Designing an antibody Fv against a DNA polymerase III alpha domain protein

We start from an antibody Fv that has no reliably placed position on its target, a DNA polymerase III subunit alpha C-terminal domain-containing protein from unclassified Candidatus Omnitrophota. Every structure and binding effect here is computed, and none is measured.

Here is the Fv: VH: EVKLQESGGGLVQPGGSMKLSCVASGFSFSTARMSWVRQSPEKGLEWVAEIIVLLLFPATHYAESVKGKFIISRDDSKSRLYLQMNSLRAEDTGIYYCVLNHLLKPRDYYWGQGTSVTVSS VL: DIQLTQSPAFMAASPGEKVTITCSVSSSIENLALHWYQQKSETSPKPWIYGTSQLFSGVPVRFSGSGSGTSYSLTISSMEAEDAATYYCQQSSEDTTTFGGGTKLEIK

And here is the target: MDEVQSRFTRAISIDLQTAGLEIDTLKQIQQILVNHRGKTPVYINFRDHQGKAAVINSGDRFRVVASDTLMLELEKIAGENSVKIT

Numbering runs sequentially along each chain. Each mutant is built on the best design so far, the template, and compared with it. Swaps come in pairs, so assigning a cause to either one is inference.

1. We begin with heavy-chain L54S/L103R, in CDR-H2 and CDR-H3. Without a settled pose, neither leucine has known partners. The predicted effect on binding is negative. The mutant is also unplaced, so contacts cannot explain why, and we keep the starting design.

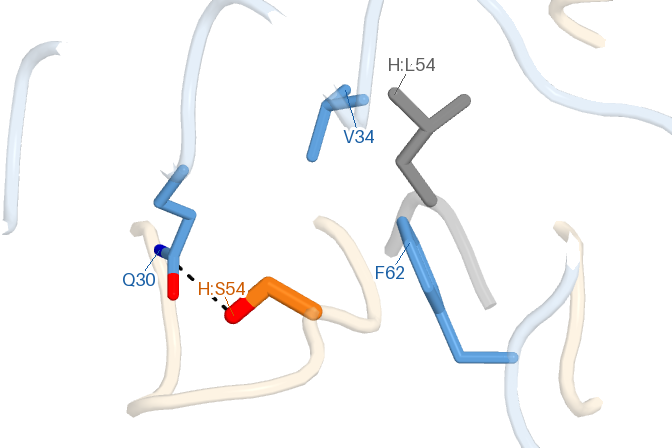
Heavy-chain L54S near target Q30, V34 and F62, with the old binder laid onto the new pose, the old side chain gray, the new one orange and target residues blue. Each close-up shows one of several predicted models, with close polar atoms joined by dashes; the discussion ignores those that don't recur across predictions.

2. Next come heavy-chain A59I in CDR-H2 and light-chain S92K in CDR-L3, again with no known partners. The pair is predicted to weaken binding. Both side chains grow, but no dependable pose emerges to interpret, and the template stays.

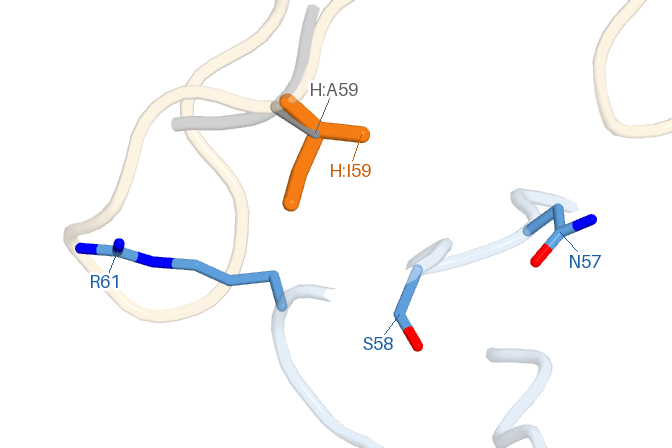
Heavy-chain A59I near target N57, S58 and R61, with the old binder laid onto the new pose.

3. Heavy-chain P106I/Y109H replaces a rigid proline and a tyrosine in the still unplaced CDR-H3. This is likely a poorer binder than the template, by prediction. Its position remains too uncertain to suggest a reason, and we drop it.

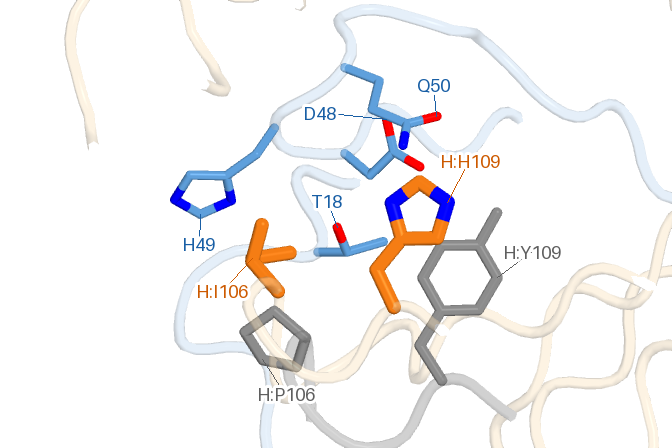
Heavy-chain P106I/Y109H with target T18, D48, H49 and Q50.

4. Now take heavy-chain L56D in CDR-H2 with light-chain S92T, neither with established contacts. Should these swaps be adopted, the target is expected to be held more tightly. A credible pose appears. Heavy-chain D56 hydrogen-bonds to Q30 on a target helix, while light-chain T92 bonds to the backbone of target Q50 and pairs backbone to backbone with target K52. Polar anchors on both chains may fix the orientation. This becomes the template.

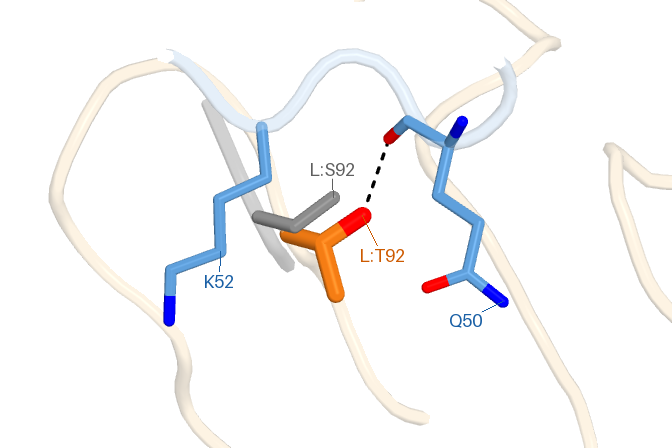
Light-chain S92T with target Q50 and K52.

5. Consider heavy-chain R33Y/L103I. The arginine, in CDR-H1, forms a salt bridge with target D48 but lies against the likewise positive K52. The leucine touches target F46 and makes a backbone hydrogen bond to H49. Predicted affinity goes up. The tyrosine hydrogen-bonds to target D48 and rests against F46 and K52, while the isoleucine meets target T18 and F46. Removing charge repulsion while keeping a polar bond plausibly helps. We carry both swaps forward.

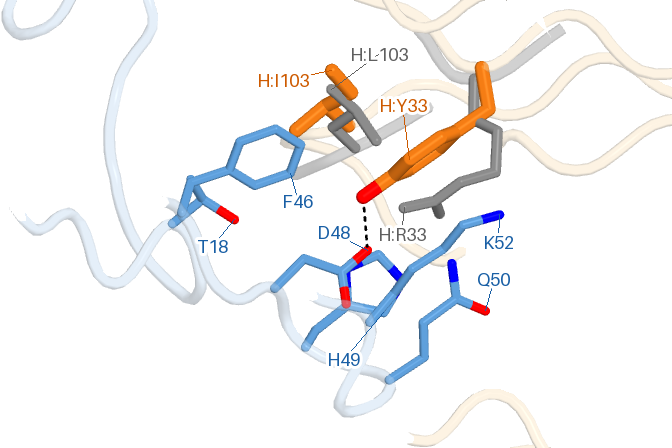
Heavy-chain R33Y/L103I with target T18, F46, D48, H49 and K52.

6. Here heavy-chain I52M joins light-chain L32G. The isoleucine, in CDR-H2, covers F46 and I56 on the target's strands, and the leucine, in CDR-L1, leans on target loop residues H49 and Q50. The mutant is computed to be strongly affinity-lowering. Methionine keeps the same partners, but glycine hardly reaches the loop, and heavy-chain Y33 loses target F46. Lost packing and a floppier CDR-L1 are possible causes. The template stands.

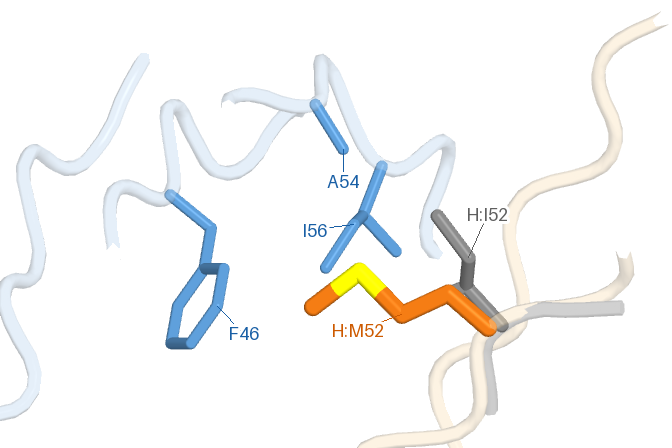
Heavy-chain I52M with target F46, A54 and I56.

7. We pair heavy-chain Y33R with light-chain L32S. The tyrosine contacts target F46, D48 and K52, and the leucine target H49 and Q50. The predicted effect on binding is strongly negative. Arginine regains its salt bridge but again crowds the charge of target K52. Serine only grazes the loop, and light-chain E94 loses backbone hydrogen bonds to target G51 and A53. These costs probably outweigh a few contacts gained elsewhere, and we keep neither swap.

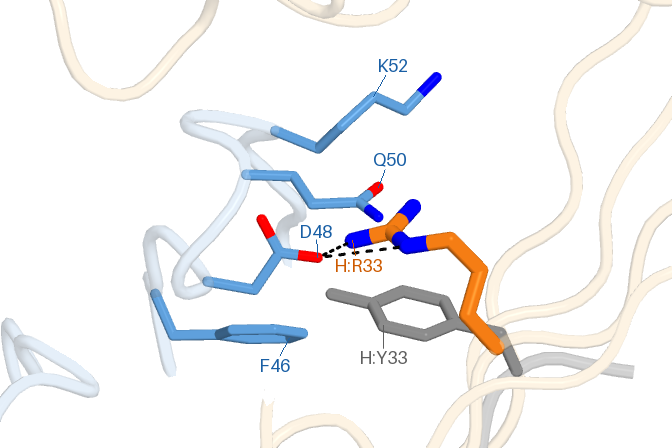
Heavy-chain Y33R with target F46, D48, Q50 and K52.

8. Now heavy-chain H102S, in CDR-H3, accompanies light-chain L32K. The histidine just brushes target H49, while the leucine sits against target H49 and Q50. The pair improves modelled binding. Serine makes no lasting contact, lysine spans target H49, Q50 and G51, and heavy-chain D56 and F57 gain contacts with target Q30. Given glycine and serine earlier, light-chain position 32 seems to suit a long side chain. This is our new template.

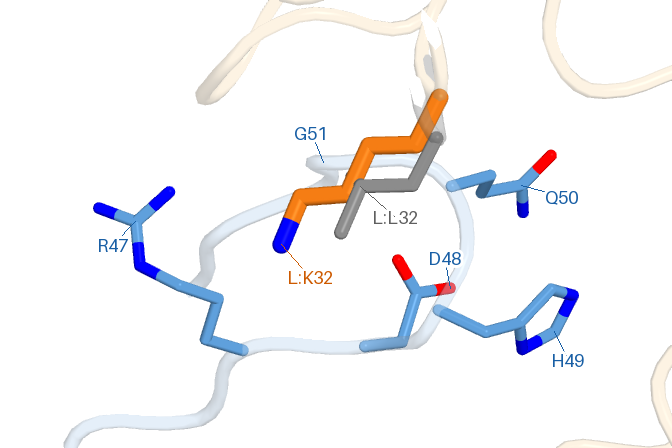
Light-chain L32K with target R47, D48, H49, Q50 and G51.

9. In light-chain Q54N/T97Y, the glutamine in CDR-L2 has no steady partner, and the threonine in CDR-L3 skims target K52. By prediction, this is likely a far poorer binder than the template. Tyrosine does press against target K52, but light-chain T92 loses its backbone pairing there and its packing with target Q50. Light-chain E94 also loses a salt bridge to target R47. The bulky ring may displace its own loop. We discard the mutant.

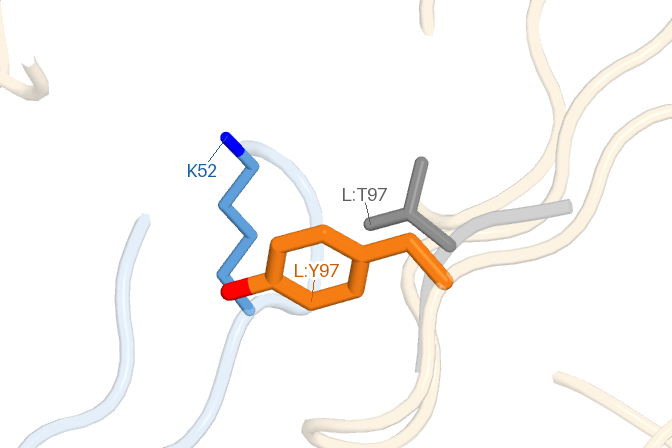
Light-chain T97Y with target K52.

10. Next are heavy-chain L54P and light-chain D95K. The leucine bridges target L26 and F46, helix to strand, while the aspartate in CDR-L3 lightly touches target A53. Should these be adopted, the target is expected to be held far more weakly. No reliable pose survives. Proline may distort CDR-H2 and remove hydrophobic packing, though the charge reversal could also matter. The template is unchanged.

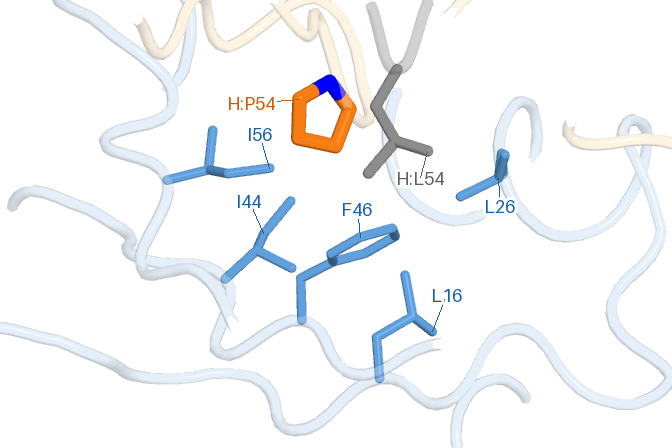
Heavy-chain L54P laid onto the earlier design's pose, with target L26, I44, F46 and I56.

11. Heavy-chain L54P now comes with light-chain S93R, whose serine is only marginally in contact with target Q50 and G51. Predicted affinity goes down sharply. The pose again becomes uncertain. The shared proline is the natural suspect, although both mutants also add positive charge to CDR-L3. We leave both swaps behind.

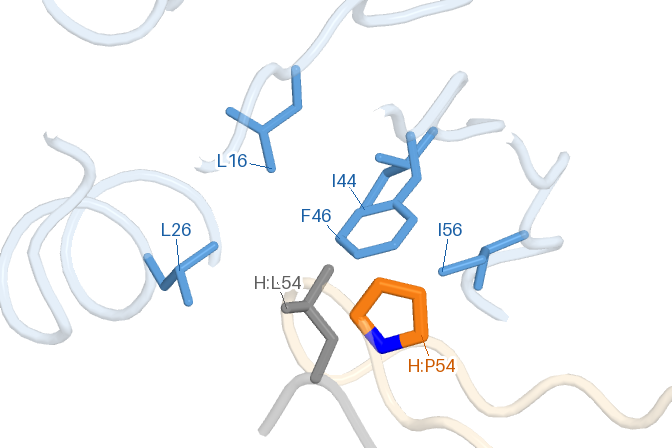
Heavy-chain L54P in this mutant, laid onto the earlier design's pose beside target L16, L26, F46 and I56.

12. Heavy-chain P58S/R107G changes a CDR-H2 proline that grazes target I56, N57 and S58, and a CDR-H3 arginine with no persistent partner. The mutant is computed to be affinity-enhancing. Serine still only skims the target, glycine makes no steady contact, and heavy-chain D56 loses a backbone hydrogen bond to target Q30. The contacts do not explain the gain, but this becomes the template.

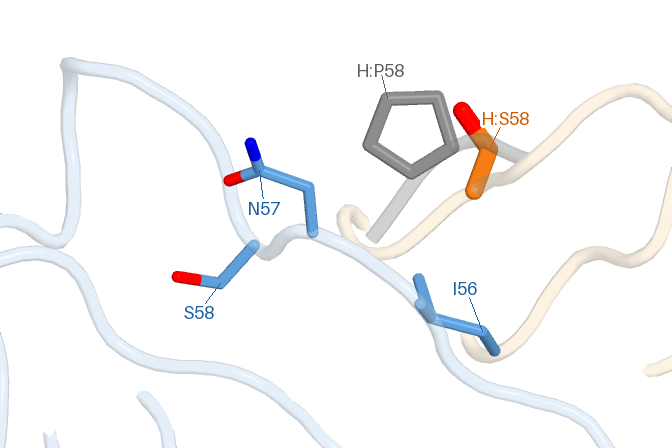
Heavy-chain P58S with target I56, N57 and S58.

13. In heavy-chain T31V/Y33F, both in CDR-H1, the threonine brushes target L26, and the tyrosine lies on target F46 and K52 while bonding to D48. The predicted effect on binding is negative. Valine adds packing with target I23 and L26, and phenylalanine keeps the ring contacts but cannot make the hydrogen bond. That hydroxyl may be worth more than the extra hydrophobic contact. We keep the template.

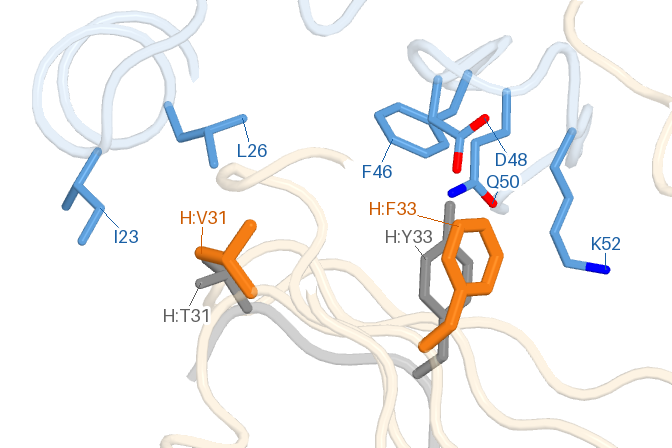
Heavy-chain T31V/Y33F with target I23, L26, F46, D48 and K52.

14. Heavy-chain I52D/L104N replaces an isoleucine resting on target F46 and a CDR-H3 leucine against target L21 and I23. The pair is predicted to weaken binding greatly. The Fv can no longer be placed with confidence, probably because polar groups give up water and gain little against these hydrophobic patches. Neither swap is kept.

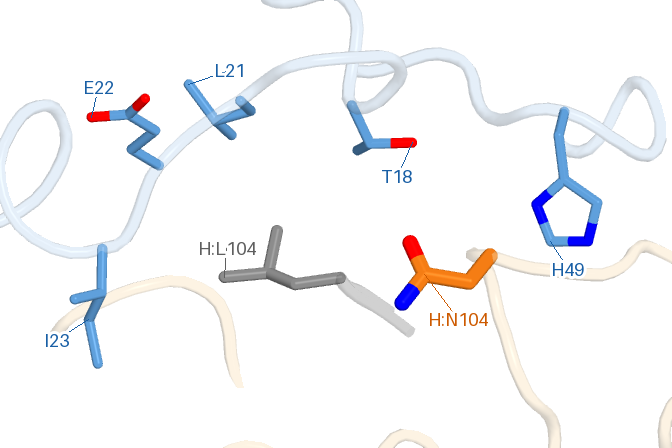
Heavy-chain L104N laid onto the earlier design's pose, with target T18, L21, E22 and I23.

15. Take heavy-chain F57R with light-chain D95S. The phenylalanine, in CDR-H2, nestles among target I29, Q30, L33, I44, S58 and F62, and the aspartate now pairs backbones with target A53. The prediction makes this likely a much poorer binder than the template. Arginine instead bonds to the backbone of target N57 and touches S58 and G59. Heavy-chain D56 and A59 lose packing, and the serine loses the backbone pairing. A charged group seems ill suited to this largely hydrophobic pocket. The template stays.

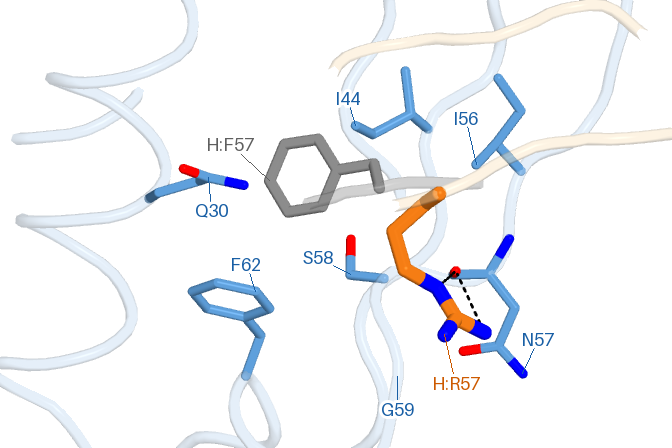
Heavy-chain F57R with target Q30, I44, N57, S58, G59 and F62.

The best design is therefore mutant 12, predicted to bind far better than the start, with a confidently modelled interface. It carries heavy-chain R33Y/L56D/P58S/H102S/L103I/R107G and light-chain L32K/S92T.

Here is its sequence: VH: EVKLQESGGGLVQPGGSMKLSCVASGFSFSTAYMSWVRQSPEKGLEWVAEIIVLLDFSATHYAESVKGKFIISRDDSKSRLYLQMNSLRAEDTGIYYCVLNSILKPGDYYWGQGTSVTVSS VL: DIQLTQSPAFMAASPGEKVTITCSVSSSIENKALHWYQQKSETSPKPWIYGTSQLFSGVPVRFSGSGSGTSYSLTISSMEAEDAATYYCQQTSEDTTTFGGGTKLEIK

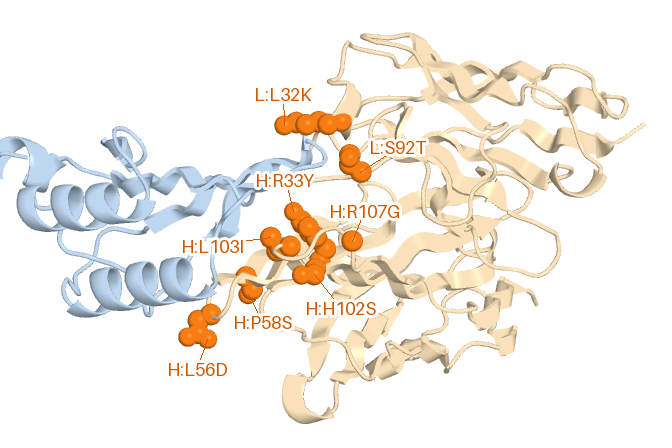
The whole final complex, with the target pale blue, the binder pale orange and side chains that differ from the start as orange spheres.

So what does this target want? The predictions favor hydrophobic side chains across its helix and strands: heavy-chain F57 in the pocket by target I29, L33 and F62, heavy-chain I52 and L54 over target F46, and heavy-chain L55, I103 and L104 along the stretch from target T18 to Q30.

Around that core, they favor matched polar groups. Heavy-chain Y33 offers a ring and a hydroxyl for target F46 and D48, while the acidic heavy-chain E50 and D56 meet target K52 and R61. The target segment from H49 to A53 suits a long side chain at light-chain position 32 and backbone pairing with light-chain T92 and D95.

With the caution that no swap is tested alone, the predictions argue against polar or charged residues in the hydrophobic core, proline at heavy-chain 54, arginine beside target K52, small residues at light-chain 32 and a bulky ring at light-chain 97.